# Shaping a minibinder against RsfS

The target is the ribosomal silencing factor RsfS from Bacteroidota: MATKKKKPAAAKTPKKTAPRKPSGKPAKAKTTKKLNESLILAESAVRGILEKKGKNVVCLDLRGIENAVCEYFIICEGDSNTQVEAIAGSVTDFVRKELSTRPYRSEGWQNALWILIDYVTVIVHVFERDTRSFYNLESLWADAEAVELVKKQA

The starting design is a 68-residue minibinder: NLKEVVETMKTVLAGGTADPDKIKSRTVARAVRLVQEARGQSEEARDKAKALLQEQLRLYRREYEIEQ

Modelled complex:
Amino acid sequence: MATKKKKPAAAKTPKKTAPRKPSGKPAKAKTTKKLNESLILAESAVRGILEKKGKNVVCLDLRGIENAVCEYFIICEGDSNTQVEAIAGSVTDFVRKELSTRPYRSEGWQNALWILIDYVTVIVHVFERDTRSFYNLESLWADAEAVELVKKQA
Amino acid sequence: NLKEVVETMKTVLAGGTADPDKIKSRTVARAVRLVQEARGQSEEARDKAKALLQEQLRLYRREYEIEQ
Repeated sequence: MATKKKKPAAAKTPKKTAPRKPSGKPAKAKTTKKLNESLILAESAVRGILEKKGKNVVCLDLRGIENAVCEYFIICEGDSNTQVEAIAGSVTDFVRKELSTRPYRSEGWQNALWILIDYVTVIVHVFERDTRSFYNLESLWADAEAVELVKKQA
Repeated sequence: NLKEVVETMKTVLAGGTADPDKIKSRTVARAVRLVQEARGQSEEARDKAKALLQEQLRLYRREYEIEQ
């Protein structure tokens, strides 16, 4: 009888995603790792944001910044914590469906004022509008160049 | 390199001092400066600055762990 509180069923859950859909993305092709896997992921995340009407989307390209810990940084906002939760959920849905990729970590879902979704090379921040103004997180990245990943709609 | 940046952030979060001009990451240097400047300010200002530095620490610690 295993008394571990650690989800022993976790071993079964990870097996449910039998990865059968690498639909022509050659995981071993020498050129694909140079072909902007992070950009593709960032674009998928932005599509998820726009699907739920995320606003004021800022996309930062950090690849030229010395000692940066990710390649793309995405900040957006919703008008309420309910919309913030919907936007963040849509991001994870799009990235999972299009790229079979789950976050390394996500946080902030409880009150949904600031949800962080960490895909290692791409970080997505979804803020409630007033919370975004309060923290002004993007001021830390003043040296980064803004980029347009996908045409954003208000 | 990453280790030095991480240890500097831990020192500042514990109440210590660092010279932001010597920190090899500009985002970390900005977050450190905010924390140190906020020490003479309201609790709200201190909490805001601390949250921003903790976010940087979270990202850099993850990178350090991945390299291991």

The site on RsfS includes a hydrophobic helical patch (F134, Y135, L140, W141) followed by the acidic D143, a group of strands (Y104, E107, W114, L116, D118, I123), and a loop running from E66 to V69. Helix 2 of the binder lies against the helical patch, while helix 3 spans all three regions.

All structures and binding effects described here come from computation, not measurement. Each variant is built on the current lead, the best design so far, and compared with it.

## Helices 2 and 3 and the N-terminus

Against the starting design, R26K+L59W is predicted to make a poorer binder. In helix 2, lysine preserves the arginine's salt bridge to target D143. In helix 3, tryptophan keeps the leucine's contacts with target V69 and I123 and adds L116, but binder K24 and E63 lose their contacts with the target loop. The bulky ring may unsettle the fit, although neither swap is tested alone. Both are dropped.

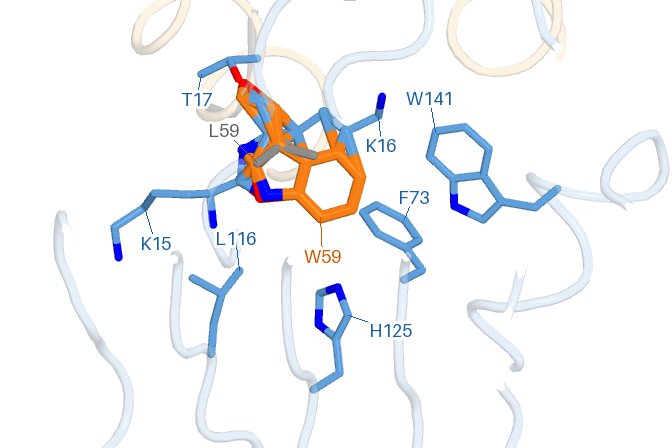
L59W near target L116, H125 and W141, with the old binder laid onto the new pose (old side chain gray, new one orange, target residues blue). Dashes in these pictures mark polar contacts in a single prediction; some don't hold up in repeat predictions, and the text doesn't count them.

With E63K, predicted binding goes up. The helix 3 glutamate rests only against target V69, whereas lysine also meets A68 and hydrogen-bonds to its backbone. Lysine can donate a hydrogen bond to a carbonyl oxygen, which a charged glutamate cannot, and this may suit the loop. The variant becomes the current lead.

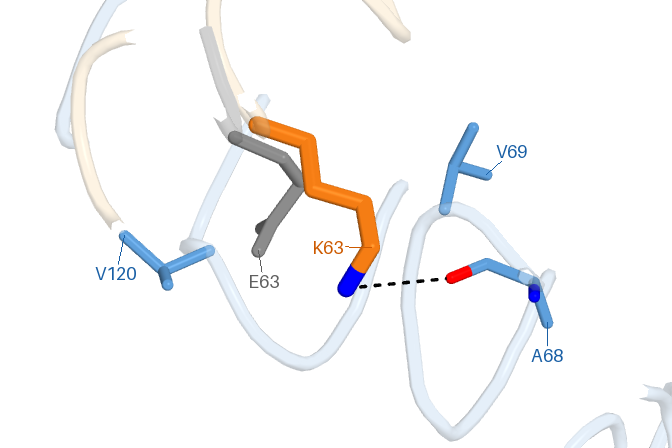
E63K beside target A68, V69 and V120.

If the binder acquires R30V, the complex is expected to be far less stable. From helix 2, arginine lies against target L140, hydrogen-bonds to its backbone and forms a salt bridge with D143. Valine retains only the nonpolar contact, and binder A31 also loses touch with target L140. The position appears to need arginine's reach and polar tip, and R30 stays.

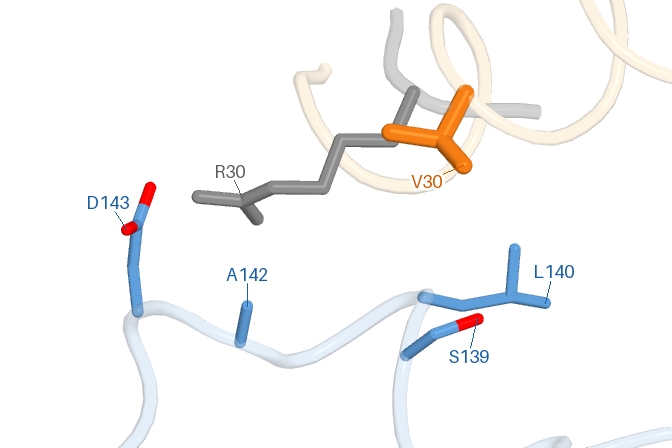
R30V with target S139, L140, A142 and D143.

N1D is roughly neutral for predicted binding. The binder's terminal asparagine only grazes target N67, and aspartate finds no lasting partner, so there is probably little to gain or lose here. The swap is not kept.

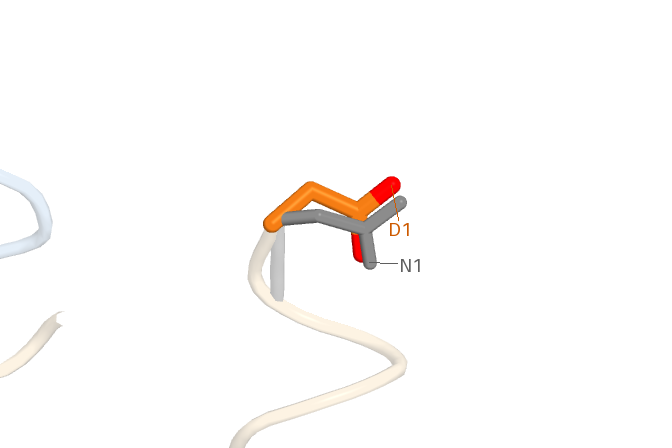
N1D, with the old binder laid onto the new pose and no target residue near enough to draw.

## Around the helical patch

The computed effect of K48Y is strongly unfavorable for binding. This helix 3 lysine lies along target F134 and Y135 and hydrogen-bonds to the F134 backbone. The tyrosine variant cannot be placed reliably on the target, so its contacts are unknown and loss of that bond is only a possible explanation. K48 is retained.

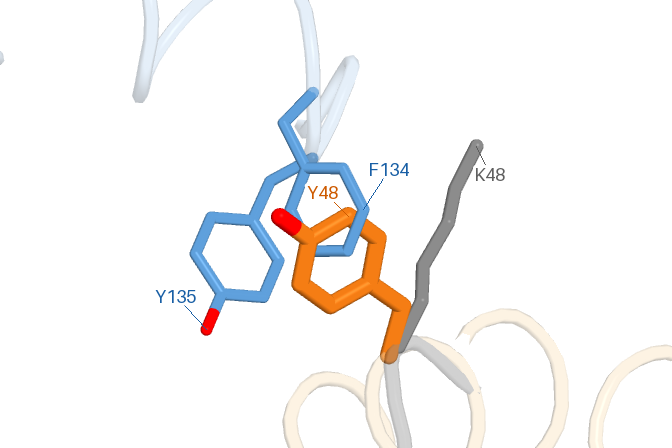
K48Y near target F134 and Y135, with the variant laid onto the earlier design's pose.

Judged against the current lead, the R26I variant's modelled hold is neither clearly firmer nor looser. Isoleucine still touches target D143 but cannot form the salt bridge. That bridge seems dispensable, perhaps because binder R30 pairs with the same aspartate. The lead keeps R26.

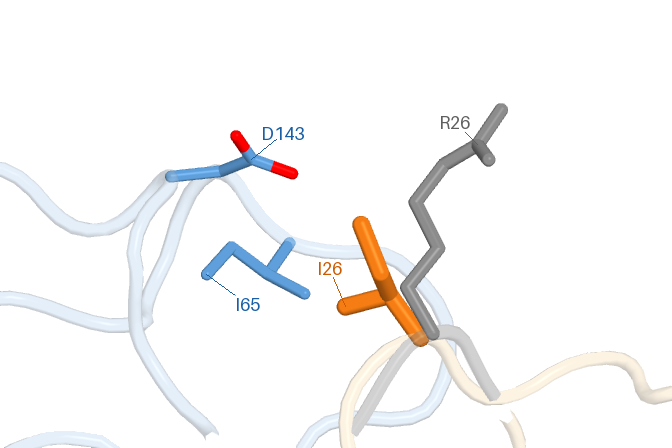
R26I near target I65 and D143, with the old binder laid onto the new pose.

K24Y+T27W is predicted to give a weaker binder. In the binder's loop, position 24 exchanges a backbone hydrogen bond to target N67 for simple packing. In helix 2, position 27 keeps target W141 but trades L140 for I65. Contacts along helix 3 rearrange too, with binder Q56 leaving target L140. Two large rings may be too much here, though their effects cannot be separated. Neither is carried forward.

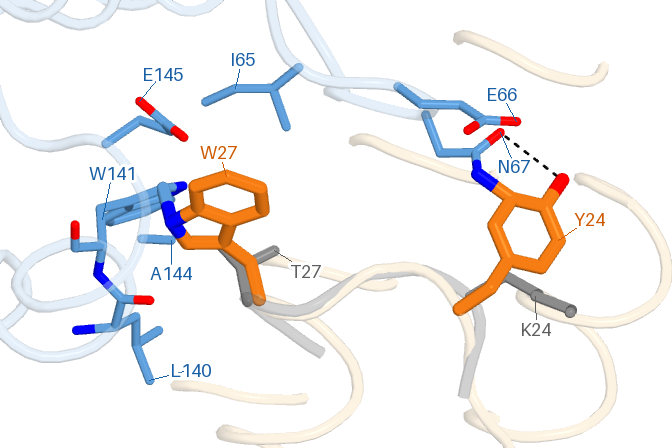
K24Y+T27W among target I65, N67, L140 and W141.

## The strands and their border with the patch

With R58H+R62E, both in helix 3, predicted binding goes down. Histidine replaces a salt bridge to target E107 with hydrogen bonds to R105 and E107. Glutamate hydrogen-bonds to target Y104 but gives up the arginine's bridge to D118 and its bonds to the backbones of V69 and V120. The acidic residues on these strands plausibly prefer positive partners, although the pair does not show which swap costs more. Both arginines stay.

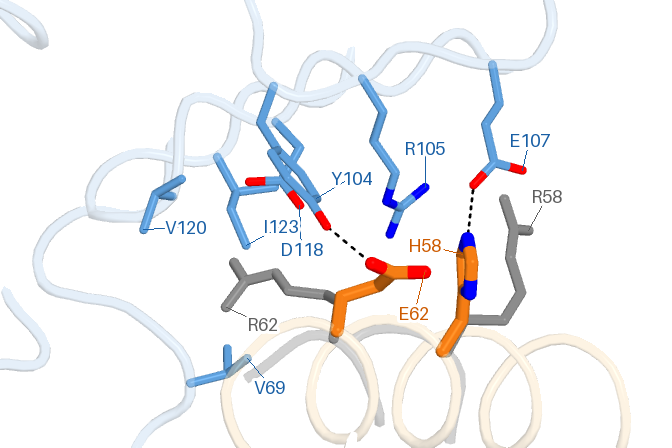
R58H+R62E facing target Y104, R105, E107, D118 and V120.

Should the binder take on K48F, the modelled complex becomes much less stable. Phenylalanine contacts target W114 and Y135 but loses the lysine's packing and hydrogen bond with F134. The pose shifts, and binder K24, A31 and E44 lose contacts. Both aromatic swaps at position 48 fare badly, suggesting that a ring cannot replace a flexible chain ending in an amine. The lead is unchanged.

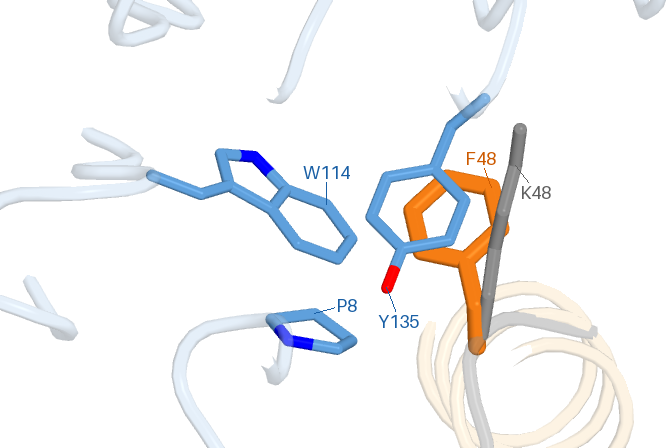
K48F near target W114 and Y135, with the old binder laid onto the new pose.

E55T is a predicted gain for binding. Both side chains sit against target W114 from helix 3, and binder R62 picks up target Y104, so the contacts explain little. One reading is that a small, uncharged residue is easier than a carboxylate to shield from water beside an aromatic ring. E55T joins E63K in the current lead.

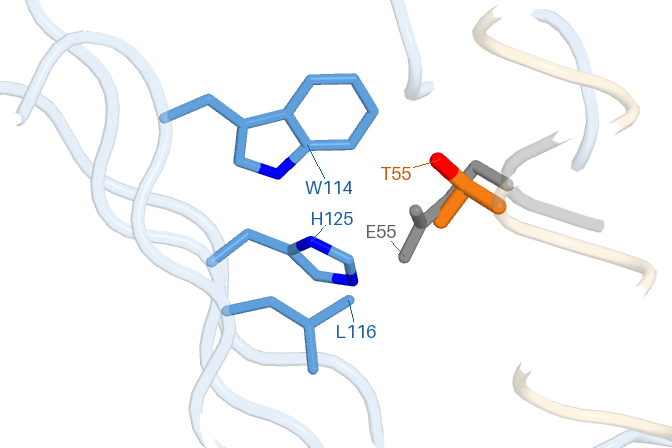
E55T beside target W114, L116 and H125.

The computed effect of E44W+T55M on binding is about neutral. At helix 3 position 44, tryptophan touches target F134 just as glutamate does. Methionine reaches beyond target W114 to L116 and W141, but binder A31 loses target L140, and binder R62 loses its bond to the target V120 backbone. The gains and losses may cancel, and the pair is set aside.

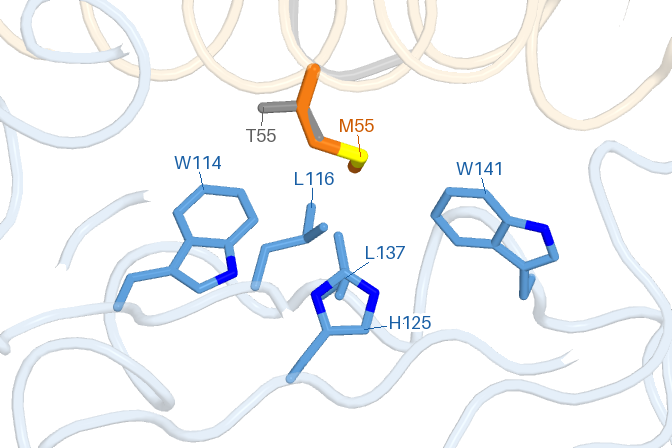
T55M among target W114, L116 and W141, with the old binder laid onto the new pose.

Compared with the current lead, the T27A+A51T variant has a firmer predicted hold. Alanine at 27 keeps target W141 and gives up L140, while threonine at 51, in helix 3, meets target Y135 as alanine does. No new contact explains the result. Less bulk on one helix and more on the other may improve the fit, but neither swap can be credited alone. Both enter the lead.

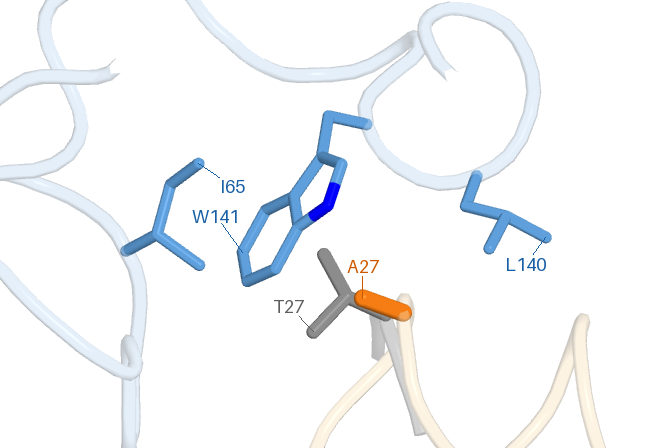
T27A with target I65, L140 and W141.

## The rim and beyond

K24N is predicted to leave binding essentially unchanged. Asparagine preserves this loop position's backbone hydrogen bond to target N67 and adds a hydrogen bond to E66. Water competes for such bonds, which may be why the addition yields so little. The lead keeps K24.

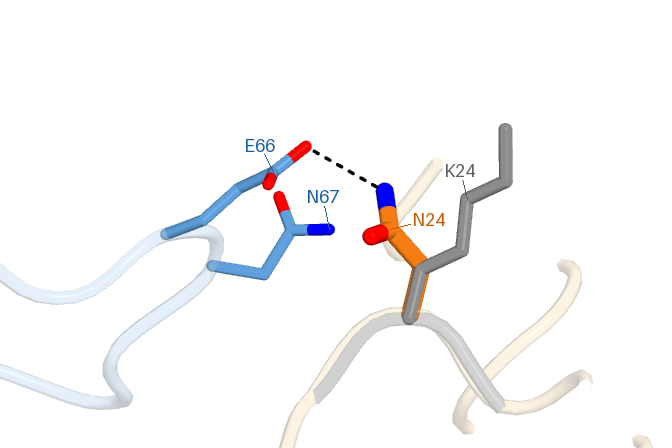
K24N beside target E66 and N67.

With T8I, computed binding stays about where it is. Neither threonine nor isoleucine at this helix 1 position makes a persistent contact with RsfS, consistent with a place outside the interface. The swap is not adopted.

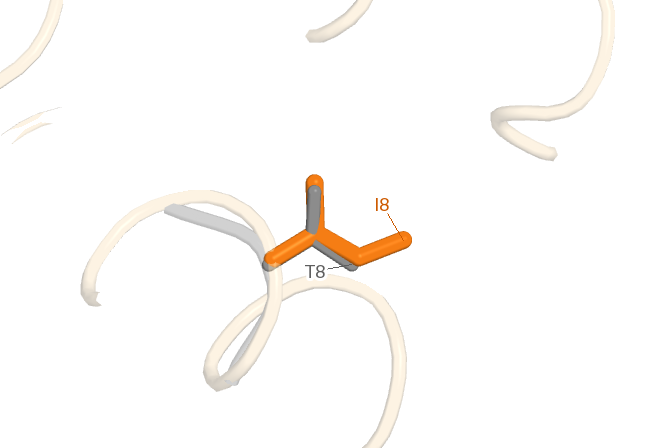
T8I, with no target residue near enough to draw.

If the binder acquires S25D, the complex is expected to be about as stable as before. The loop serine brushes target E66 and N67, and aspartate brushes only N67. Binder K24 and Y60 lose their hydrogen bonds to target N67 at no clear cost, suggesting some tolerance along this edge. S25 remains.

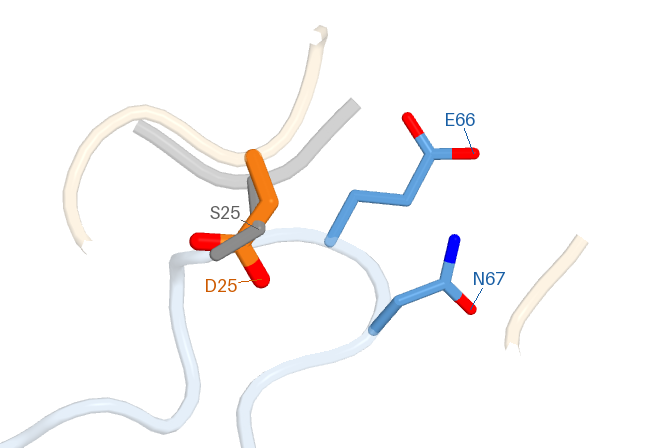
S25D next to target E66 and N67.

L34E+T55E is a predicted loss for binding. Position 34, in helix 2, only skims target L140 as leucine, and S139 and L140 as glutamate. Glutamate at 55 still meets target W114 but brings its negative charge close to E107. Repulsion there would agree with the earlier preference for threonine, although L34E may also contribute. Both swaps are dropped.

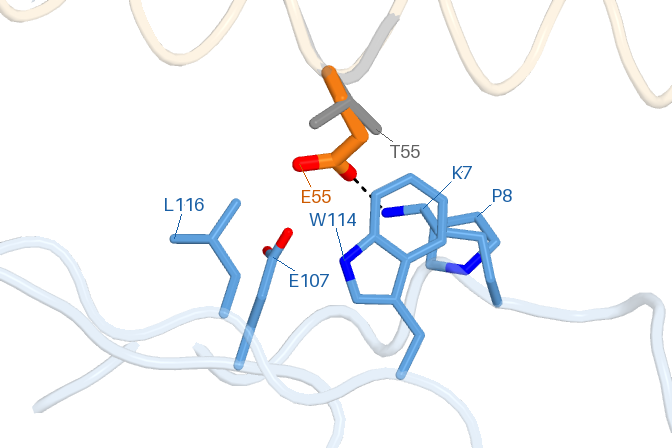
T55E near target E107, W114 and L116, with the old binder laid onto the new pose.

## The whole interface

The best design of the series carries T27A+A51T+E55T+E63K. It is predicted to bind far better than the starting design, and its interface is modelled with confidence.

Its sequence is: NLKEVVETMKTVLAGGTADPDKIKSRAVARAVRLVQEARGQSEEARDKAKTLLQTQLRLYRRKYEIEQ

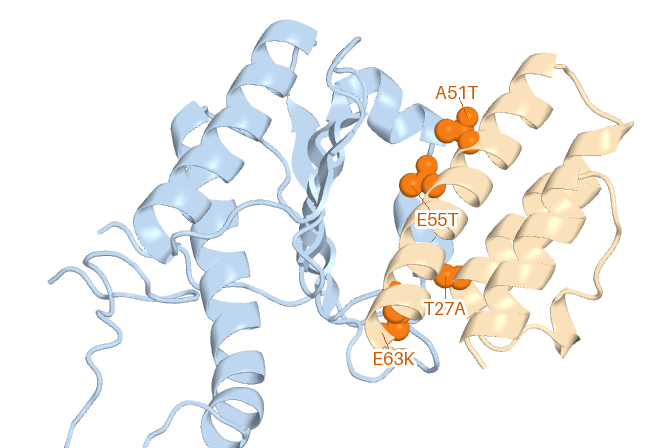
The final complex, with the target pale blue, the binder pale orange and side chains that differ from the start as orange spheres.

The predictions favor long, positive side chains at key points around a hydrophobic center. The clearest cases are binder R30, which engages target L140 and D143, and binder K48, which engages target F134 and Y135. Binder R58 and R62, tested only together, pair with target E107 and D118. Lysine is preferred to glutamate at 63, although its hydrogen bond to the target loop is absent from the final model. Binder L52, L59 and Y60 supply nonpolar packing, but none is varied alone.

Beside the target's aromatic rings, the predictions favor an uncharged residue such as threonine at binder position 55, and alanine at 27 combined with threonine at 51. They argue against aromatic rings at 48, valine at 30 and glutamate at 55 or 63. On the weaker evidence of paired swaps, they also disfavor glutamate at 62 and tryptophan at 27 or 59. The single swaps at binder positions 1, 8, 24, 25 and 26 make little predicted difference.